Q: A phenylalanine sits in a loop of our target, trigger factor from an unclassified Marinobacter, possibly just one domain of it.

The target sequence is: MKVKLKDELTITERVAEAKAKAAEQAREIDHIELTQAEILKLAGELNFEPFLQGVSTNIIRKVFNNQKVEMNLLDLRVVYNPEE

The starting nanobody is: EVQLLESGGGLVQAGDSLRLSCAASGRTFSINAVGWFRQAPGKEREFVAAIIYRYSLSYYADSVKGRFTISRDNAKNTVYLQMNSLKPEDTAIYYCAATDSDYASNGDYPEYYDYWGQGTQVTVSS

Folding the sequences together gives this model.
Amino acid sequence: MKVKLKDELTITERVAEAKAKAAEQAREIDHIELTQAEILKLAGELNFEPFLQGVSTNIIRKVFNNQKVEMNLLDLRVVYNPEE
Amino acid sequence: EVQLLESGGGLVQAGDSLRLSCAASGRTFSINAVGWFRQAPGKEREFVAAIIYRYSLSYYADSVKGRFTISRDNAKNTVYLQMNSLKPEDTAIYYCAATDSDYASNGDYPEYYDYWGQGTQVTVSS
């Protein structure tokens, strides 16, 4: 029997996993920082949801314009800081 | 089939805080998103904040980031807008809006919302 692991989790799933692990330890997350690759991956994932195309487009626009992205996802503050 | 009722508006001074409530009744299980909008006299209705029920995703207009927080109490069918560090330019009638639409939309625009509250006045004096 060969076991092959699934491809990597979505950004939303990774945030949910981090939230659950912190709760297991009775710890609170202050915020989550995403890299440029991670925030763009999230934008692509959100684009498949009916009401999130505007959110996805806005994320991409801000990243293209070297602007900070800040939002709440699963009740956690999620931040992308532009490179400099 | 969904009714929205805002509350919590009032007259405050610059630097004060207020919490607005948007209580939903009717077929509340069908709501997919709630947004807050505001309108000052002689101006167009302006997007403030939205919460998408899926993923508890929320986002804000740039003018209110870091000062305002949208949140949801699912048990009470109520969405809140916590407004901190209020400024005179925040003076407006604040409206909550909701949608049960399944279609792709841009939640920043009022035309994507099906249900609207009556509005609550927020006045910030200097």

How should I read the comparisons?

A: All structures and binding effects here are computed, and none is measured. Each mutant is compared with the parent sequence, the best nanobody so far. Numbering is sequential along each chain, with no antibody scheme applied.

Q: The starting nanobody has no reliable pose, so its contacts are unknown. Is Asn106Arg, in CDR3, predicted to be enhancing, neutral or detrimental?

A: Detrimental. The mutant has no reliable pose either, so no contact explains the drop.

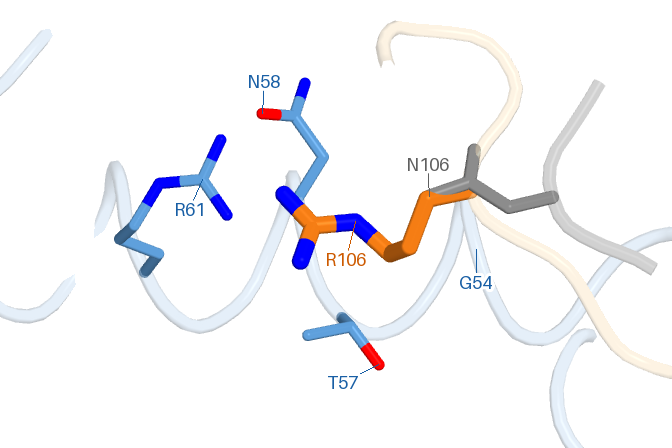
Asn106Arg is shown with the old side chain gray, the new one orange, and target residues Gly54, Thr57, Asn58 and Arg61 blue. The close-ups each come from a single predicted structure, whose polar contacts are dashed; the text follows the consensus of the predictions, so the two can differ.

Q: What happens to predicted binding with Leu57His in CDR2 plus Asp102Glu in CDR3?

A: It likely goes down. The placement remains uncertain, and neither swap can be blamed individually.

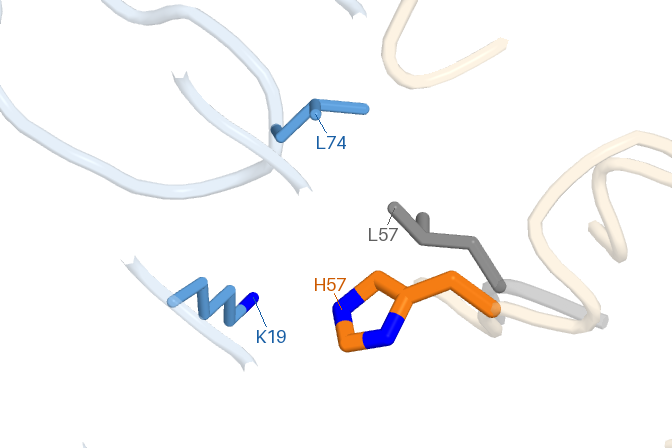
Leu57His is shown with target Lys19 and Leu74, the old binder laid onto the new pose.

Q: How would you describe the predicted impact of Ala104Gln, in CDR3?

A: Negative, most likely. A small side chain becomes longer and polar, but without a trustworthy pose the cause stays open.

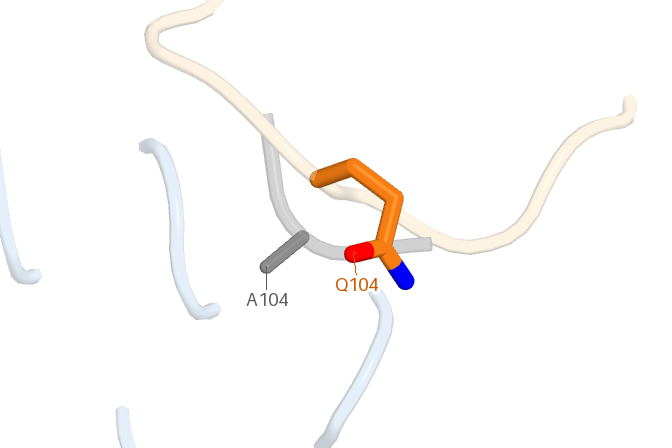
Ala104Gln is shown with the old binder laid onto the new pose and no target residue near enough to draw.

Q: How is Tyr59Gln, in CDR2, classified in the predictions?

A: Detrimental. It gives up an aromatic ring, though the complex is too uncertain to say whether that matters.

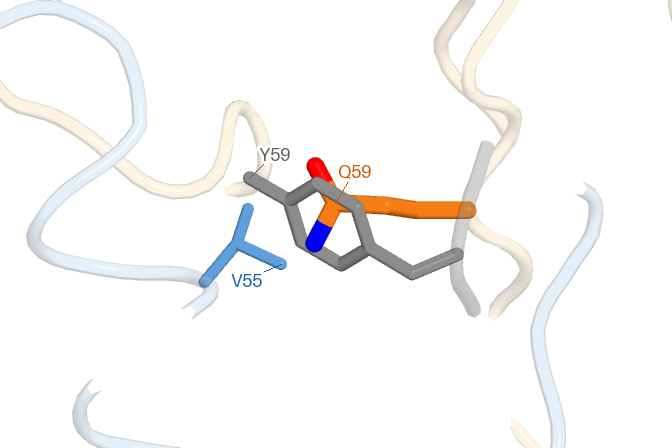
Tyr59Gln is shown with target Val55.

Q: What happens to modelled binding with Ser58Lys in CDR2 and Asn106Phe in CDR3?

A: It likely falls. The nanobody still finds no settled position, and the two effects cannot be separated.

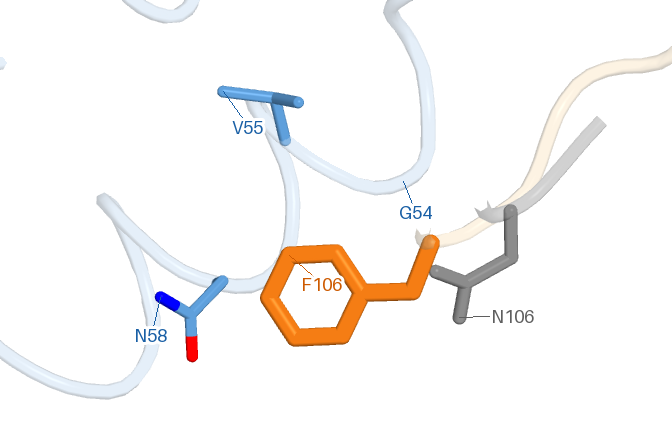
Asn106Phe is shown with target Gly54, Val55 and Asn58.

Q: What is the expected impact of Tyr103Arg, again in CDR3 of the starting sequence?

A: Positive, most likely, and this becomes the parent sequence. A credible pose appears, with Arg103 brushing the target's Pro50 and Phe51. A flexible side chain may fit beside this loop more easily than a rigid ring, although such light contact explains little.

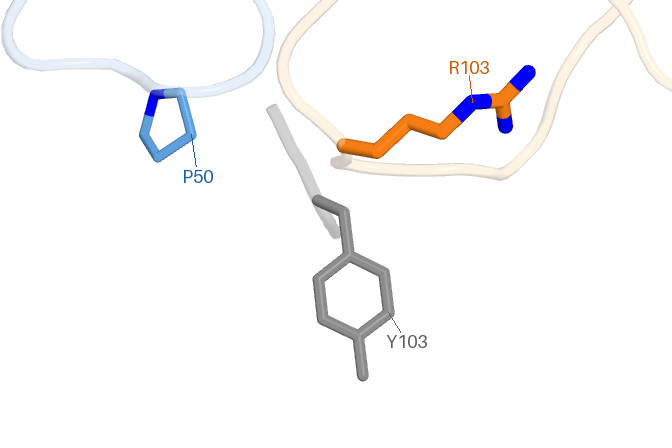
Tyr103Arg is shown with target Pro50.

Q: The binder's Ser56, in CDR2, rests against target Leu74. Is Ser56Asn predicted to enhance binding, leave it alone or harm it?

A: It is about neutral, so the parent sequence stays. Asn56 hydrogen-bonds to target Asp75, and binder Tyr55 gains packing on target Glu49 and Leu74. However, binder Ala33, Ile52 and Thr99 lose their packing on target Phe51, so gains and losses may cancel.

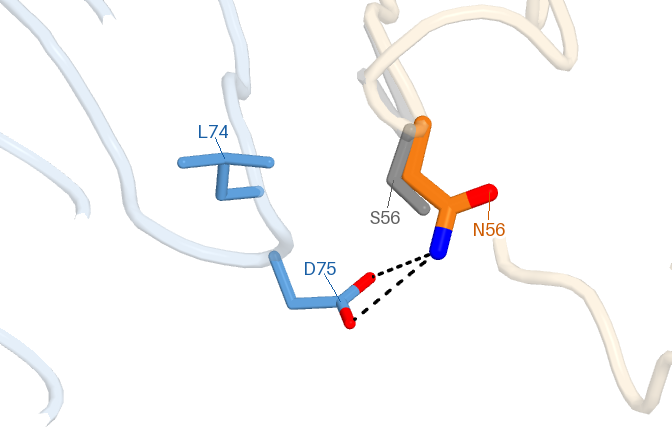
Ser56Asn is shown with target Leu74 and Asp75.

Q: The binder's Arg103 only grazes target Pro50 and Phe51. What happens to predicted binding with Arg103Phe?

A: It likely drops sharply, and the pose becomes unreliable. Both tyrosine and phenylalanine fare worse than arginine here, suggesting that this position favors flexibility or charge over an aromatic ring, despite its nonpolar neighbors.

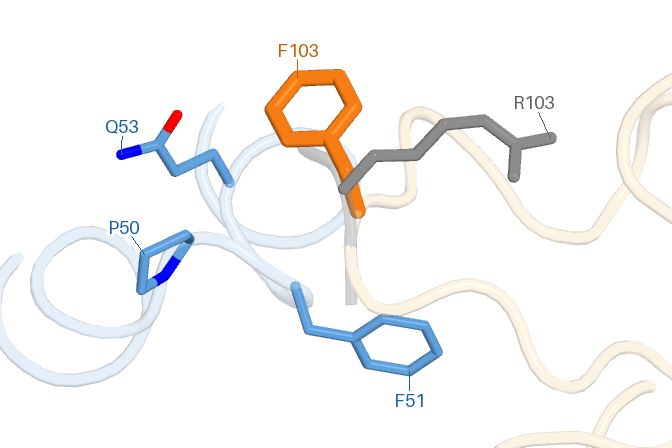
Arg103Phe is shown with target Pro50, Phe51 and Gln53.

Q: Binder Tyr59 packs against target Val55, and binder Ser105, in CDR3, shares a backbone hydrogen bond with target Gly54. What is the predicted impact of Tyr59Trp with Ser105Pro?

A: Strongly positive, and both enter the parent sequence. Trp59 just reaches target Glu70 and Met71, while Pro105 makes no lasting contact. Elsewhere, binder Arg54 shifts its packing from target Glu49 to Leu52, binder Tyr55 settles against Glu49, and binder Ala104 meets target Phe51. Binder Ala33 and Leu57 lose contact with target Phe51 and Leu46, respectively.

Proline restricts the backbone and may hold CDR3 in a useful shape, or tryptophan may reposition CDR2. Neither swap appears alone, so the credit belongs to the pair.

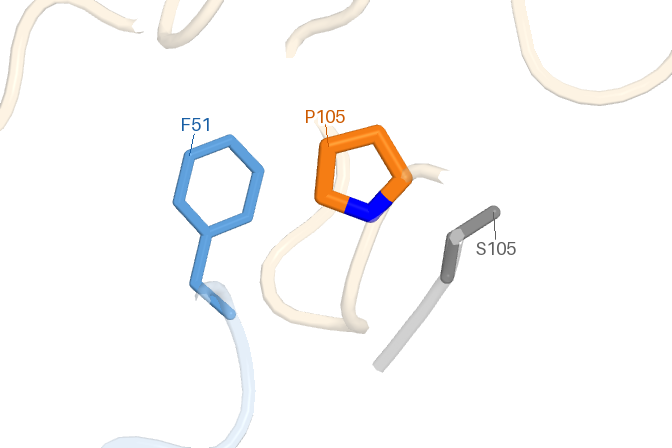
Ser105Pro is shown with target Phe51.

Q: Binder Asn106 now lightly touches target Asn58. How would you classify the predicted effect of Asn106Arg in this setting?

A: Strongly detrimental, with no dependable pose left. Arginine fares worse here in both backgrounds, perhaps because it is too long to sit against the target helix carrying Gly54 and Asn58.

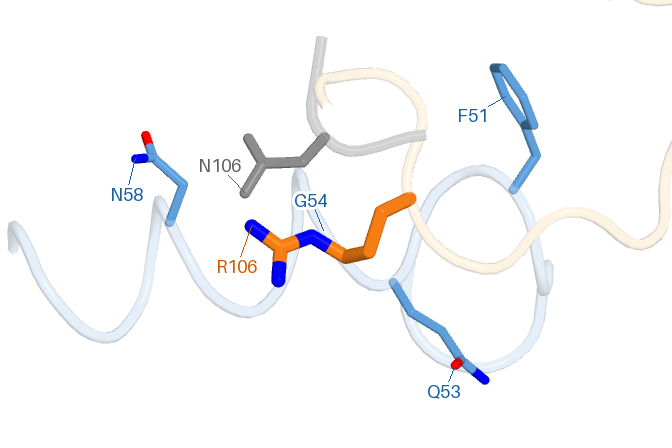
Asn106Arg is shown with target Phe51, Gln53, Gly54 and Asn58.

Q: Binder Ser56 now packs on target Leu74 and hydrogen-bonds to target Asp75. What happens to modelled binding with Ser56Asn here?

A: It likely goes down. Asn56 bonds to and rests on Asp75 but leaves Leu74. Binder Tyr55 gains contact with Leu74, and binder Ala104 with target Leu52, yet that is not enough. Serine already supplies the hydrogen bond in this background, which may be why a previously neutral swap now carries a cost.

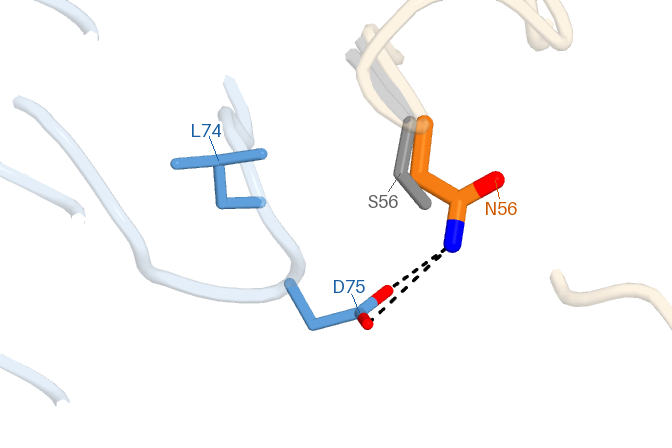
Ser56Asn is shown with target Leu74 and Asp75.

Q: Binder Ser101, in CDR3, grazes target Phe51. What is the expected impact of Ser101Tyr together with Ser56Asn?

A: Strongly negative. Tyr101 still only grazes Phe51, and Asn56 lies against target Asp75 without a hydrogen bond. Binder Ala33 and Thr99 gain packing on Phe51, and binder Leu57 on target Leu46. Meanwhile, binder Asn32, Arg54 and Tyr55 lose target Phe51, Leu52 and Leu46, respectively. The drop exceeds that of Ser56Asn alone, so tyrosine probably adds to the harm, perhaps by shifting the loops.

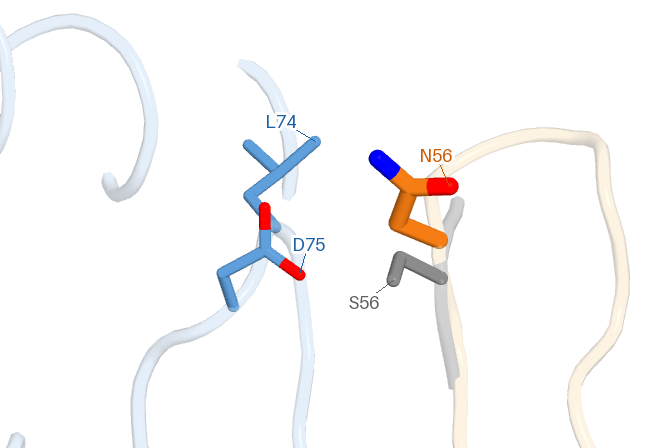
Ser56Asn is shown with target Leu74 and Asp75.

Q: Binder Leu57 nestles against target Leu52, Met71 and Leu73. Is Leu57Lys predicted to be enhancing, neutral or detrimental?

A: Strongly detrimental, and the pose is no longer credible. Those three side chains form a hydrophobic patch that suits leucine. Lysine would probably have to shed water there with no partner for its charge. The earlier mutant containing Leu57His fits this reading, though it carries a second swap.

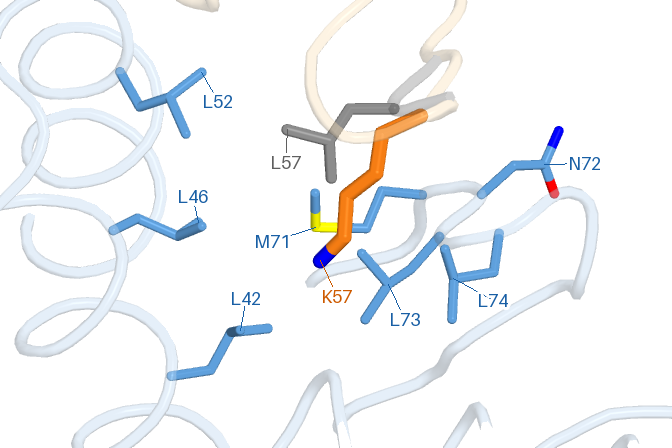
Leu57Lys is laid onto the earlier design's pose, with target residues including Leu52, Met71 and Leu73.

Q: Binder Ser58 hydrogen-bonds to target Asn72, both backbone to backbone and through a side chain. What happens to predicted binding with Ser58Gln?

A: It likely falls steeply. Gln58 keeps both kinds of bond, packs on Asn72 and adds a hydrogen bond to target Asp75. Binder Ser56 gains backbone bonds with target Leu74 and Asp75, and binder Ala33 meets target Phe51. These contacts do not explain the loss, and they show that a more connected interface need not be predicted to bind better.

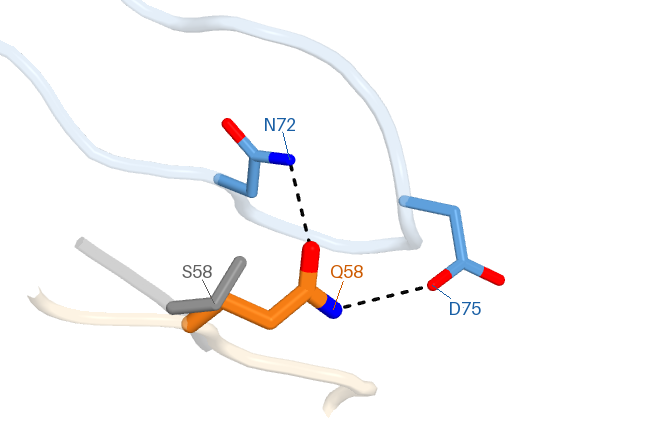
Ser58Gln is shown with target Asn72 and Asp75.

Q: Binder Ser101 still has just its glancing contact with target Phe51. How would you describe the modelled impact of Ser101Lys?

A: Strongly negative, most likely. Lys101 touches Phe51 just as lightly, so the contacts offer no reason.

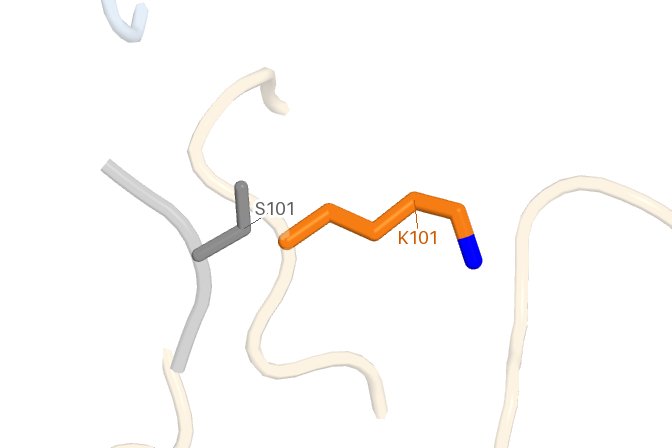
Ser101Lys is shown with no target residue close enough to draw.

Q: From that same serine, how would you classify the predicted effect of Ser101Arg?

A: Enhancing, and it joins the parent sequence. Arg101 also only skims target Phe51. Positive charge alone cannot account for the gain, given the lysine result. Arginine's flat guanidinium group might support the loop through hydrogen bonds that lysine cannot make, but that is conjecture.

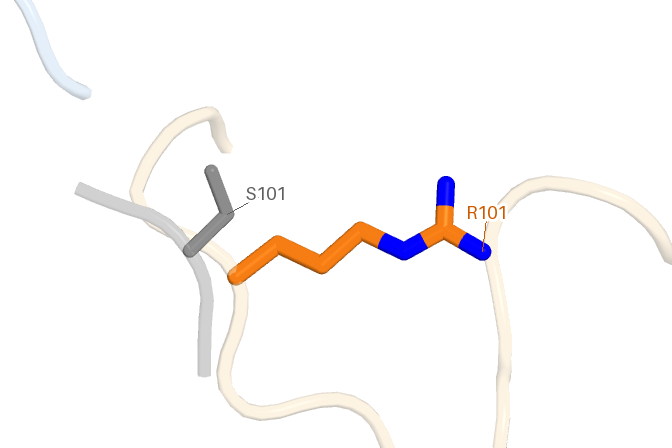
Ser101Arg is shown with no target residue close enough to draw.

Q: In this parent sequence, binder Ser56 leans on target Leu74. What happens to expected binding with Ser56Gln?

A: It likely drops a long way, and the model cannot place the nanobody with confidence. Asparagine is neutral at best here and glutamine is much worse, suggesting little room for a longer side chain beside target Leu74 and Asp75.

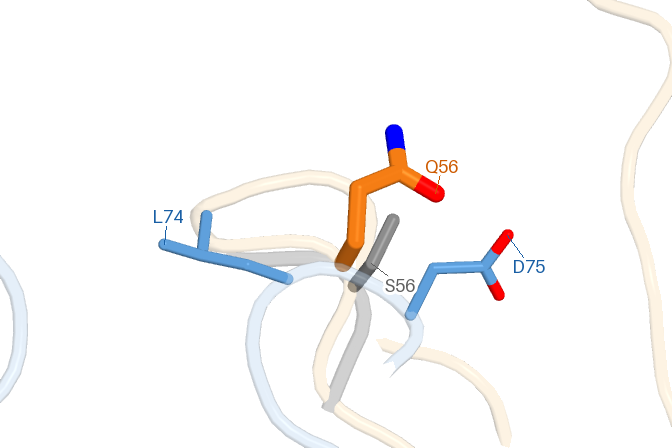
Ser56Gln is shown with target Leu74 and Asp75.

Q: Which design comes out best overall?

A: The one carrying Tyr59Trp, Ser101Arg, Tyr103Arg and Ser105Pro. It has a confidently modelled interface and is predicted to bind far better than the start.

Its sequence is: EVQLLESGGGLVQAGDSLRLSCAASGRTFSINAVGWFRQAPGKEREFVAAIIYRYSLSWYADSVKGRFTISRDNAKNTVYLQMNSLKPEDTAIYYCAATDRDRAPNGDYPEYYDYWGQGTQVTVSS

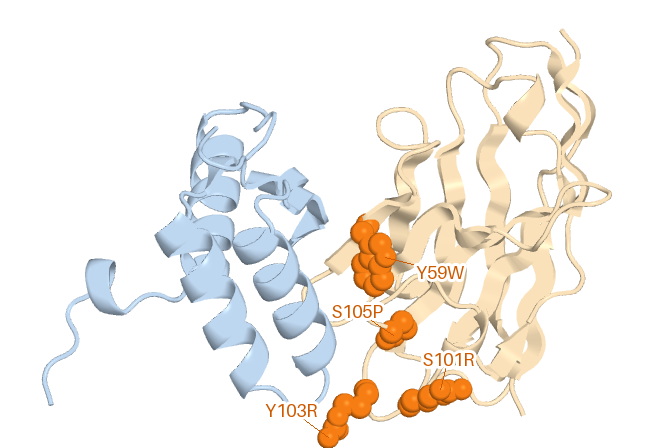
The final complex is shown with the target pale blue, the binder pale orange, and side chains that differ from the start as orange spheres.

Q: What does this target want from a binder?

A: The predictions favor surrounding the target's Phe51 from all three loops, using binder Asn32, Ile52, Arg54 and Ala104, with Ala104 also bonding to its backbone. Nearby, binder Arg54 forms a salt bridge with target Glu49. Binder Tyr55 packs among target Thr12, Leu46, Glu49, Leu52 and Leu73, hydrogen-bonds to Glu49 and pairs with the backbone of target Leu74. Of these binder positions only 104 is varied, so the rest are supported by the modelled structure alone.

In CDR2, the predictions favor a hydrophobic leucine at 57 for the target's Leu52, Met71 and Leu73, flanked by small serines: Ser56 against target Leu74 and Ser58 bonded to target Asn72. In CDR3, they favor Arg103 against target Pro50 and a compact Asn106, which packs on target Gly54 and makes a backbone hydrogen bond to target Asn58. Arg101 and the Trp59 and Pro105 pair are also favored, despite little direct contact.

On the binder, the predictions argue against lysine at 57 or 101, longer amides at 56 or 58, aromatic rings at 103 and arginine at 106.